# Reading a Helical Binder Against a DUF424 Family Protein

The target is a DUF424 family protein from Thermogladius, and the binder is a small helical protein. Every structure and every binding outcome in this document is computed; none is an experimental observation.

Target sequence: MRVYVKTYNTESGLLVAACDEDVLGLRLVDESRGINFYVDPSFFKGEVLDVDKAVKVLRKASMANIVGNSIVGRAISEGLVREDTVLVVNGVKVAMFVTL

Starting binder sequence: EEELEKRFEELFILVFDLVKEVKKAAKKDPEKRRAALADLYDAKDIIKLLKKALKEAKKKGDFEGYDEVNRRLDNFLVMIDLLINQVERELEQ

In silico complex, binder last:
């Protein structure tokens, strides 16, 4: 599985935006919850990596926004994100994590 | 356009720093935990006010880029909600 990974060097640490290849550019909407999330290529479309390499980048992150069932599922299994904090919109998992 | 991108990066960093401070406060003191969580809700309200101001500005005249700015603010609301949920669930442990 291929994952887009884009990194941002900030004064507060490394910010990583990652998403599965098949969700880039999707608008995830759930009006009943007031959710409107765009998987914006300008934020998410970076280097294309396999999932194993994407996880290695995520482990370096101070903060990450990750979208897609493959990369989010892997982040859960690696202990980066708790499953009960993951948002599911139209069958697509959306998550964030922050490390101290 | 480049100025707009820089403004959103700055906003993202501010939210990021706010979440770090909330998590640090939450570990130290239940009362400070509540205050820090309230700061996240205040940030959410500020984003909502920005969206309202943006909509009013569009009504008064042409506003090129309204859809893009509004879309980014919607994304920030989702990100803030995700972070609030994380803090609340971690505190329940």
């Amino acid at each position: 599985m291929r994952v887009y990974v884009k990194t941002y060097n900030t004064e507060s640490g490394l910010l990583v935006a990652a998403c599965d290849e098949d969700v880039l550019g999707l608008r995830l909407v759930d009006e009943s919850r007031g959710i409107n999330f765009y998987v914006d290529p300008s934020f998410f479309k970076g280097e294309v990596l396999d999932v194993d390499k994407a996880v290695k980048v995520l482990r370096k992150a101070s903060m990450a926004n990750i979208v897609g069932n493959s990369i989010v599922g892997r982040a859960i299994s690696e202990g980066l994100v708790r499953e009960d904090t993951v948002l599911v919109v139209n069958g697509v998992k959306v998550a964030m994590f922050v490390t101290l | 356009e480049e100025e707009l991108e820089k403004r959103f990066e700055e906003l993202f960093i501010l939210v990021f720093d706010l979440v770090k401070e909330v998590k640090k406060a939450a570990k130290k003191d239940p009362e400070k935990r509540r205050a820090a969580l309230a700061d996240l809700y205040d940030a959410k309200d500020i984003i909502k006010l920005l969206k309202k101001a943006l909509k009013e500005a569009k009504k008064k005249g042409d506003f090129e880029g309204y859809d893009e700015v509004n879309r980014r603010l919607d994304n920030f609301l989702v990100m803030i909600d995700l972070l609030i949920n994380q803090v609340e669930r971690e505190l329940e442990q």

In the starting model, the binder meets the target through helices 1 and 3, while helix 2 stays away from the interface. On helix 1, the binder's Phe12 and Phe16 lie against nonpolar target residues such as Met63, and Lys20 and Lys23 hydrogen-bond to the target's backbone at Ser12 and Val98. On helix 3, the binder's Leu82 covers the target's Leu87, Val94, Ala95 and Met96, Asn75 hydrogen-bonds to the backbone of Tyr38, and Arg89 reaches Asp84.

Each step below changes the parent sequence, meaning the best design so far. Try to predict the answer before reading the solution.

## Step 1: F16Y

Problem: Phe16 sits mid-helix 1, facing the target. Is binding gained or reduced with F16Y?

Solution: Neither; predicted binding is about unchanged, and the parent sequence stays. Tyr16 keeps Phe16's contacts with the target's Ser12, Ser62, Met63 and Val98, and adds hydrogen bonds to Ser62 and to the backbone of Ser12. Probably the ring matters in both versions, and the added polar contacts bring little net benefit.

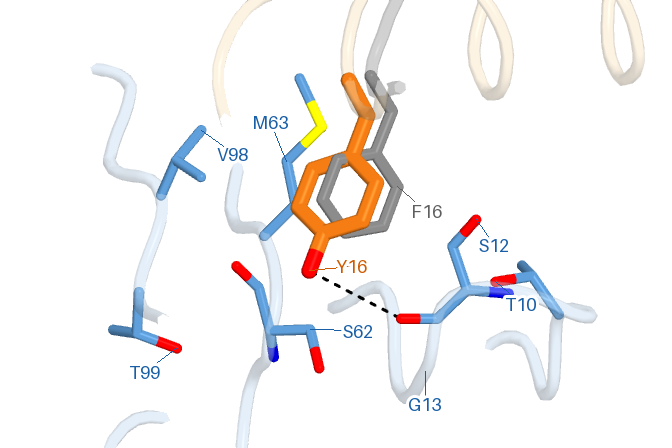
Close-up of F16Y, with the old side chain in gray, the new one in orange and target residues including Ser12, Ser62, Met63 and Val98 in blue. Here and below, any dashes link polar atoms that lie close in one sampled model; the discussion ignores those that don't recur across predictions.

## Step 2: K23N/R71Y/V78I

Problem: Lys23 is on helix 1; Arg71 and Val78 are on helix 3. Would the K23N/R71Y/V78I variant bind the target less well than the parent sequence?

Solution: Yes, less well, by prediction, so the parent is kept. Asn23 loses Lys23's hydrogen bond to the backbone of the target's Val98, and Tyr71 no longer touches Tyr38. Ile78 does gain Ile35 while keeping Phe37. The shorter, uncharged Asn23 may contribute to the loss, but the three mutations cannot be separated.

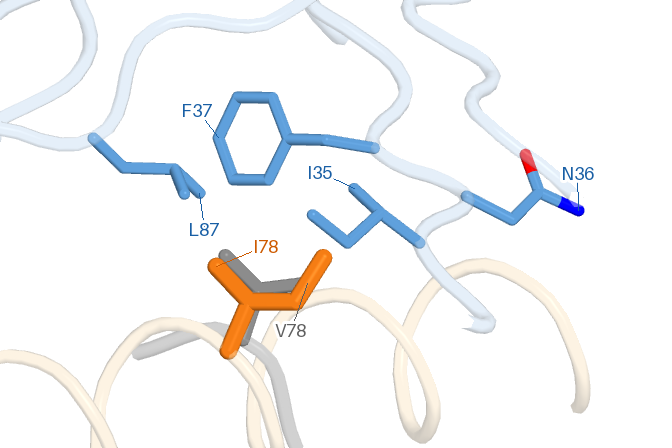
Close-up of V78I beside the target's Ile35, Asn36, Phe37 and Leu87.

## Step 3: L83I

Problem: Leu83 is on helix 3. Does L83I make this binder a better binder?

Solution: No, the prediction is no different, and the parent stays. Leu83 touches the target's Met96; Ile83 touches Met96 and Met63. The two side chains are equal in size and both nonpolar, which likely explains the tie.

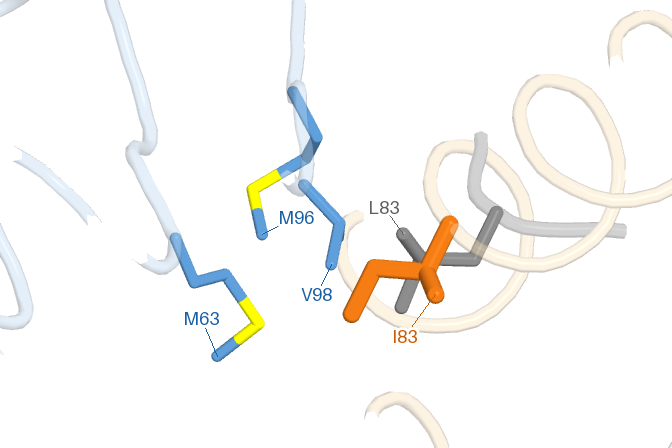
Close-up of L83I beside the target's Met63, Met96 and Val98.

## Step 4: K23L/R89I

Problem: Lys23 is on helix 1, and Arg89 is near the end of helix 3. Does K23L/R89I reduce the binder's affinity for the target?

Solution: No, predicted affinity is left about as it is, and the parent stays. Both mutations give up a hydrogen bond to the target's backbone, at Val98 and Asp84 respectively. Yet Leu23 still touches Leu100, and Ile89 still touches Asp84 and Thr85. The retained contacts may offset the lost polar ones.

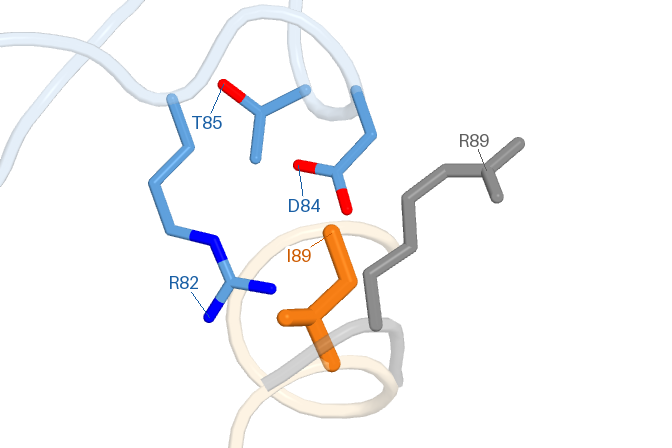
Close-up of R89I beside the target's Arg82, Asp84 and Thr85.

## Step 5: F16L/R71L/L82G

Problem: Phe16 is on helix 1; Arg71 and Leu82 are on helix 3. Suppose F16L/R71L/L82G were introduced into the binder. What would happen to its binding?

Solution: It would probably weaken, according to the prediction, so the parent is retained. Leu16 and Leu71 keep most of their predecessors' contacts. Gly82, however, is left with only a marginal touch on the target's Met96, where Leu82 also covers Leu87, Val94 and Ala95. Glycine has no side chain to fill that space, a likely contributor, though the step does not isolate it.

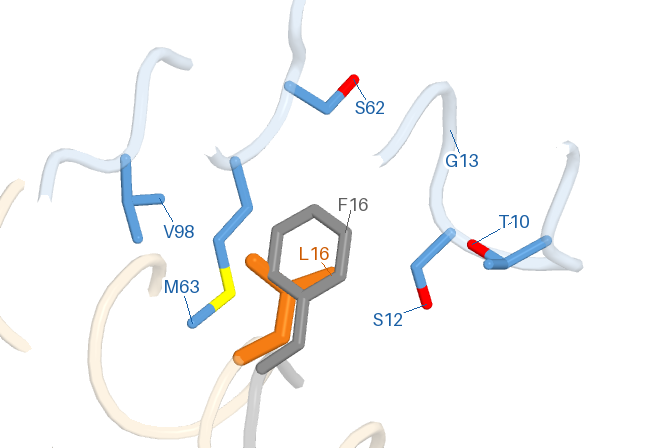
Close-up of F16L beside target residues including Ser12, Ser62, Met63 and Val98.

## Step 6: E5W/D74G/L82F

Problem: Glu5 is near the start of helix 1; Asp74 and Leu82 are on helix 3. Is binding to the target preserved in the E5W/D74G/L82F variant?

Solution: No, it is predicted to be reduced, and the parent stays. In the parent, Glu5 just reaches the target's Ser42, Asp74 touches Asn36, and Leu82 covers the Leu87 to Met96 patch. The variant's placement on the target is too uncertain to read new contacts, so the cause remains open.

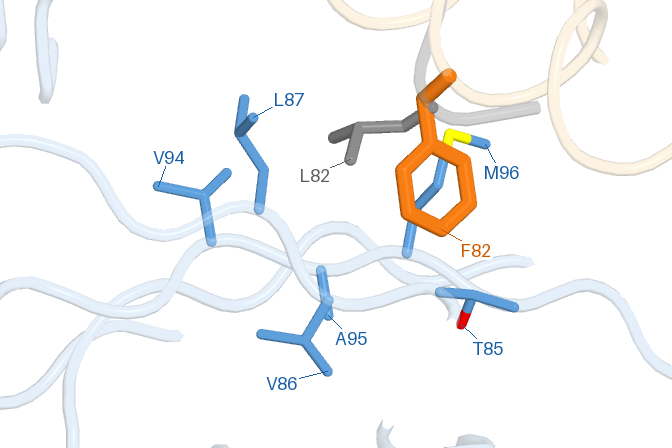
Close-up of L82F beside target residues including Leu87, Val94, Ala95 and Met96.

## Step 7: R89I

Problem: Here the helix 3 mutation from step 4 stands alone. Is binding gained or reduced with R89I?

Solution: Neither; the prediction is essentially unchanged, and the parent stays. Arg89's hydrogen bond to the backbone of the target's Asp84 disappears, while contact with Asp84 and Thr85 persists. That hydrogen bond is apparently not essential.

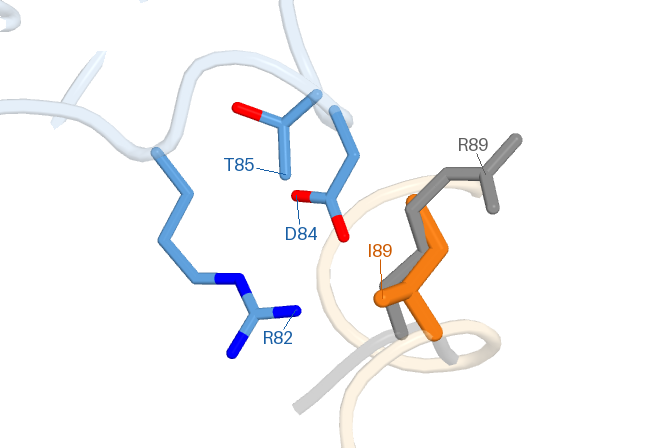
Close-up of R89I, tested alone, beside the target's Arg82, Asp84 and Thr85.

## Step 8: F12Y/R72E/R89S

Problem: Phe12 is on helix 1; Arg72 and Arg89 are on helix 3. Would the F12Y/R72E/R89S variant bind the target less well than the parent sequence?

Solution: No, about as well, by prediction, so the parent remains. Tyr12 keeps only Phe43 of Phe12's contacts, losing Leu15, Met63 and Met96. Glu72 swaps a hydrogen bond with Ser42 for a position near the like-charged Asp40. Ser89 hydrogen-bonds to the target's Arg82 and Asp84, which may compensate in part.

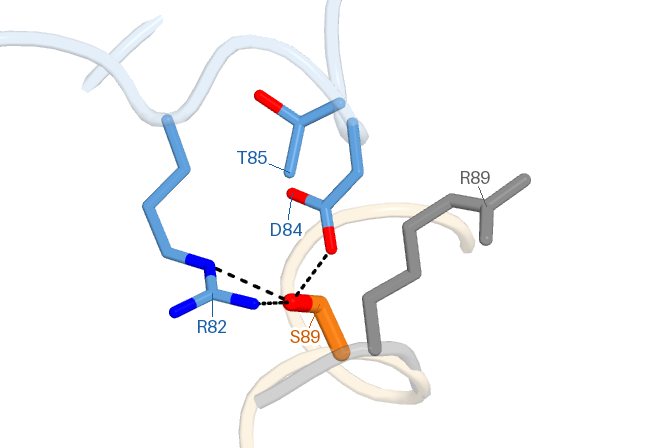
Close-up of R89S beside the target's Arg82, Asp84 and Thr85.

## Step 9: D17E

Problem: Asp17 is on helix 1. Does D17E make this binder a better binder?

Solution: No, it is predicted to be no different, and the parent stays. Asp17 and Glu17 both hydrogen-bond to the target's Ser12. They carry the same charge, so the tie is unsurprising.

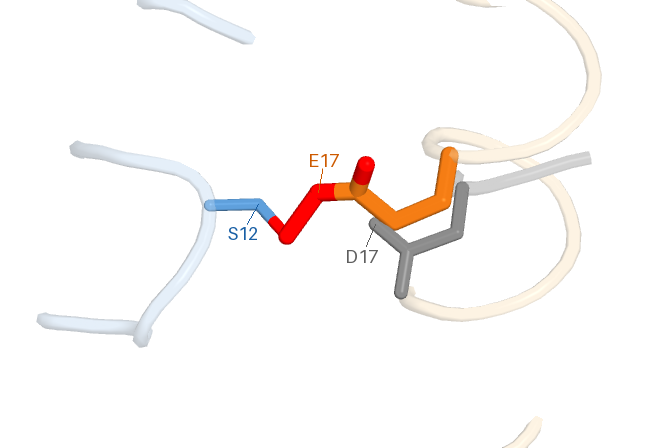
Close-up of D17E beside the target's Ser12.

## Step 10: D17Y/K23W

Problem: Both residues are on helix 1. Does D17Y/K23W reduce the binder's affinity for the target?

Solution: No, the prediction leaves it about as it is, and the parent stays. Tyr17 holds no steady contact, so Asp17's hydrogen bond to Ser12 is lost. Trp23 gives up Lys23's hydrogen bond to the backbone of Val98 but lies against Val98 and Leu100. Its large nonpolar surface may balance the losses.

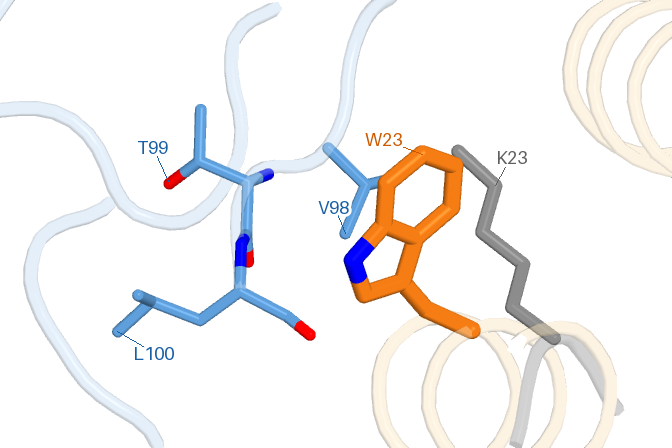
Close-up of K23W beside the target's Val98, Thr99 and Leu100.

## Step 11: L82I/Q86R/R89A

Problem: All three positions are on helix 3. Suppose L82I/Q86R/R89A were introduced into the binder. What would happen to its binding?

Solution: It would probably weaken greatly, by prediction, so the parent is kept. The parent's Leu82 covers the Leu87 to Met96 patch, Gln86 touches Thr85 and hydrogen-bonds to the backbone of Met96, and Arg89 holds Asp84. The model finds no dependable placement for the variant, so its contacts cannot show which mutation does the damage.

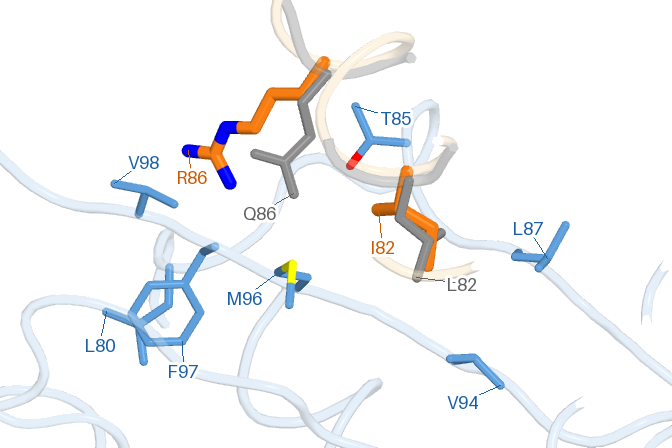
Close-up of L82I and Q86R beside target residues including Thr85, Leu87, Val94 and Met96.

## Step 12: Q86I

Problem: Gln86 is on helix 3. Is binding to the target preserved in the Q86I variant?

Solution: Preserved and improved, by prediction; Q86I joins the parent sequence. Gln86's hydrogen bond to the backbone of Met96 is replaced by Ile86's direct contact with Met96, and contact with Thr85 remains. A nonpolar side chain likely suits nonpolar Met96 better. This mutation stands alone, so the predicted gain belongs to it.

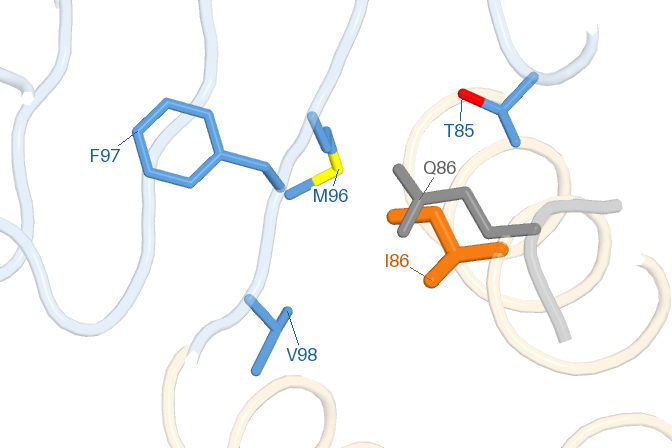
Close-up of Q86I beside the target's Thr85, Met96, Phe97 and Val98.

## Step 13: N85D

Problem: Asn85 is on helix 3, next to the new Ile86. Is binding gained or reduced with N85D?

Solution: Reduced, by prediction, so the parent with Ile86 stays. Asn85 rests on the target's Thr85, whereas Asp85 makes only faint contact with Thr85 and Asp84. The likely problem is a negative charge placed near the target's own negative Asp84.

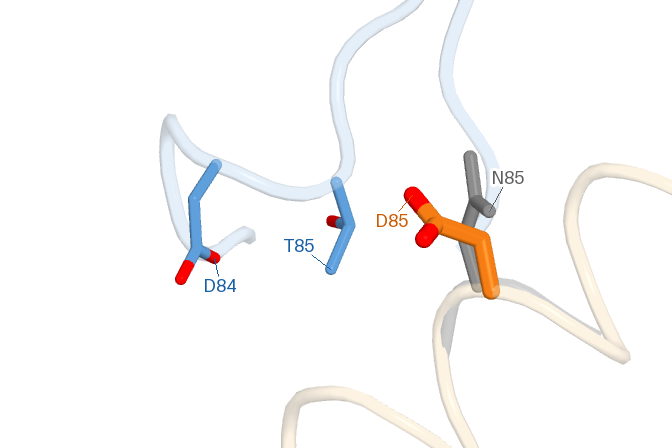
Close-up of N85D beside the target's Asp84 and Thr85.

## Step 14: K20S/L82W

Problem: Lys20 is on helix 1 and Leu82 on helix 3. Would the K20S/L82W variant bind the target less well than the parent sequence?

Solution: Yes, far less well, by prediction, and the parent stays. Lys20 hydrogen-bonds to the backbone of the target's Ser12, while Leu82 covers Val94, Ala95 and Met96. The variant settles into no trustworthy position. Tryptophan may be too bulky for Leu82's place, but the shortened residue 20 could matter equally.

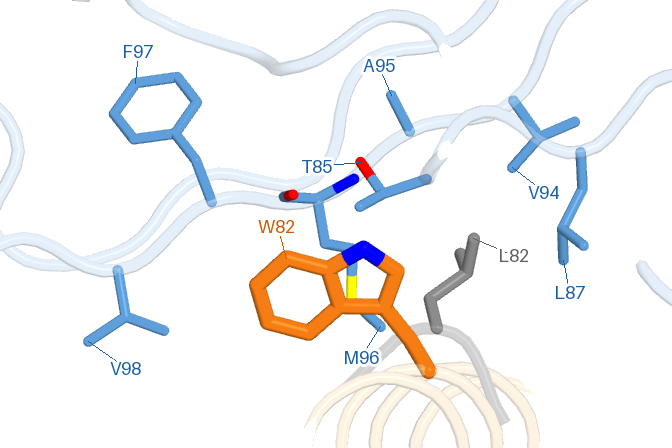
Close-up of L82W beside target residues including Leu87, Val94, Ala95 and Met96.

## Step 15: K23F/M79I/I86Q

Problem: Lys23 is on helix 1; Met79 and Ile86 are on helix 3. I86Q restores the starting residue. Does K23F/M79I/I86Q make this binder a better binder?

Solution: No, a worse one, by prediction, so the parent stays. Phe23 touches Val98 but loses Lys23's backbone hydrogen bond there and its contact with Leu100. Ile79 keeps Met96. Gln86 regains the hydrogen bond to the backbone of Met96 but loses direct contact with its side chain. Undoing Q86I probably contributes, in line with step 12, though the other mutations may too.

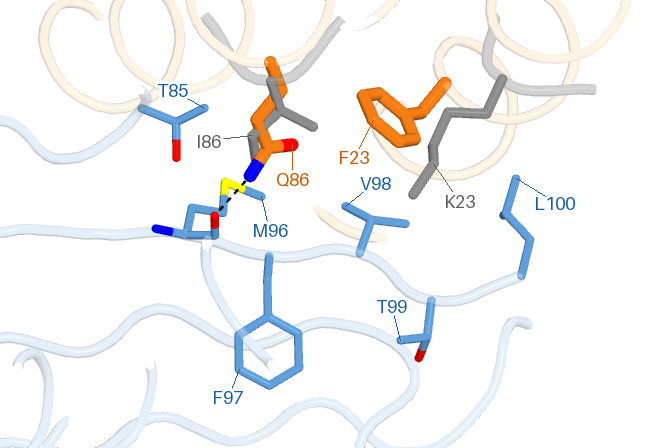
Close-up of I86Q and K23F beside target residues including Thr85, Met96, Val98 and Leu100.

## Step 16: F16Y/R71I

Problem: Phe16 is on helix 1 and Arg71 on helix 3. Does F16Y/R71I reduce the binder's affinity for the target?

Solution: No, predicted affinity stays about the same, as does the parent. Tyr16 keeps Met63 and adds Met96. Ile71 still touches the target's Arg27 and Tyr38, and removes a positive charge from beside Arg27. Neither change appears to matter much here.

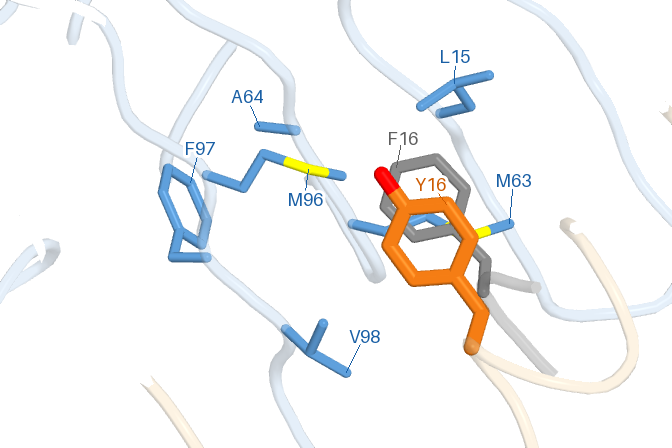
Close-up of F16Y beside target residues including Leu15, Met63, Met96 and Val98.

## Step 17: F12Y/V19I/L50A

Problem: Phe12 and Val19 are on helix 1; Leu50 is on helix 2, away from the target. Suppose F12Y/V19I/L50A were introduced into the binder. What would happen to its binding?

Solution: It would likely improve, and all three mutations enter the parent sequence. Tyr12 gives up Leu15, keeps Phe43 and gains a hydrogen bond to the target's Asp40. Ile19 touches Met96 instead of Val98, and residue 50 has no steady target contact before or after. Tyr12's polar group may suit Asp40, but the predicted gain belongs to the set.

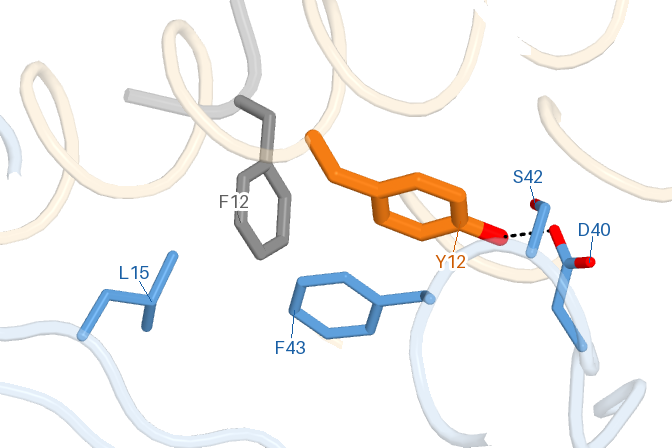
Close-up of F12Y beside the target's Leu15, Asp40, Ser42 and Phe43.

## Step 18: F16N/D17I

Problem: These neighbors are on helix 1. Is binding to the target preserved in the F16N/D17I variant?

Solution: Preserved and improved, by prediction; both mutations are carried forward. Asn16 gives up Phe16's contacts with Phe43, Met63 and Met96, keeps Leu15 and hydrogen-bonds to the target's Asn65. Ile17 trades Asp17's hydrogen bonds to Thr10 and Ser12 for contact with Ser12. Polar Asn16 may suit polar Asn65, but the contacts do not fully explain the gain, and the two mutations are not separated.

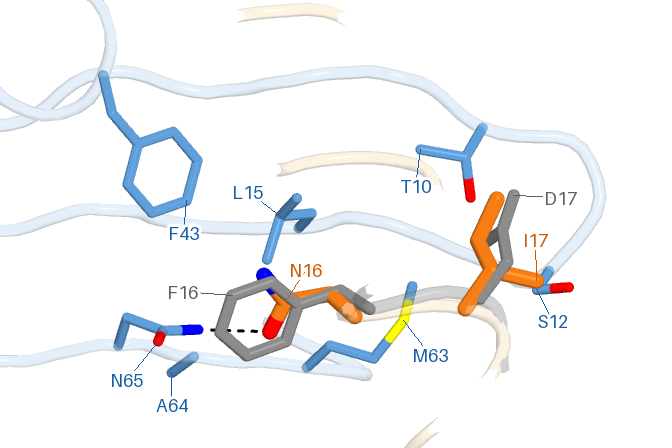
Close-up of F16N and D17I beside target residues including Thr10, Ser12, Leu15, Met63 and Asn65.

## The final design

The best design is the parent sequence after step 18. It combines F12Y, F16N, D17I, V19I, L50A and Q86I, and is predicted to bind far better than the start.

Final binder sequence: EEELEKRFEELYILVNILIKEVKKAAKKDPEKRRAALADLYDAKDIIKLAKKALKEAKKKGDFEGYDEVNRRLDNFLVMIDLLINIVERELEQ

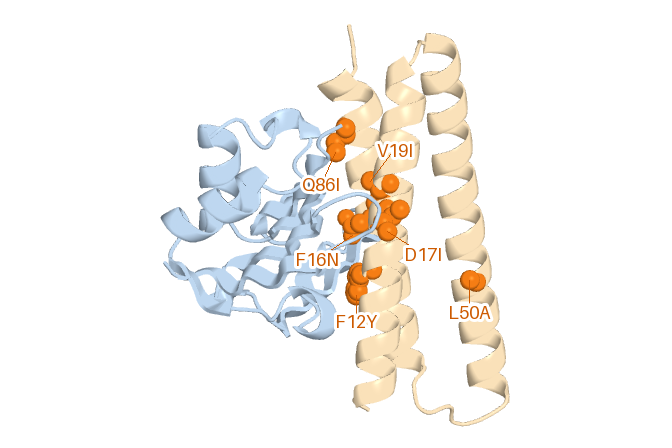
The whole final complex, with the target in pale blue, the binder in pale orange and the side chains that differ from the start as orange spheres.

## What this target wants from a binder

The predictions favor a nonpolar center on helix 3. Leu82 covers the target's Leu87, Val94, Ala95 and Met96; Gly, Phe, Ile and Trp there all appear in weaker variants, though always with other mutations. Keeping Leu is the cautious choice. At 86, Ile is favored over Gln, the clearest single gain. Position 83 accepts Leu or Ile.

Around that center, polar residues need the right charge. Near the target's Asp84, position 85 favors neutral Asn over Asp. Arg89 also reaches Asp84, but Ile replaces it without a predicted loss. Asn75, never varied, hydrogen-bonds to the backbone of Tyr38 and is sensibly kept.

On helix 1, Lys20 and Lys23 hydrogen-bond to the target's backbone at Ser12 and Val98. Lys20 is worth keeping, although its only replacement came alongside L82W. Lys23 is less strict: Leu and Trp appear in variants that hold level, Asn and Phe in weaker ones. Tyr12, Asn16 and Ile17 belong to the favored design, but their separate effects are unknown; position 16 also tolerates Tyr, and position 17 tolerates Glu.

Above all, avoid adding negative charge beside Asp84, and be wary of reshaping Leu82.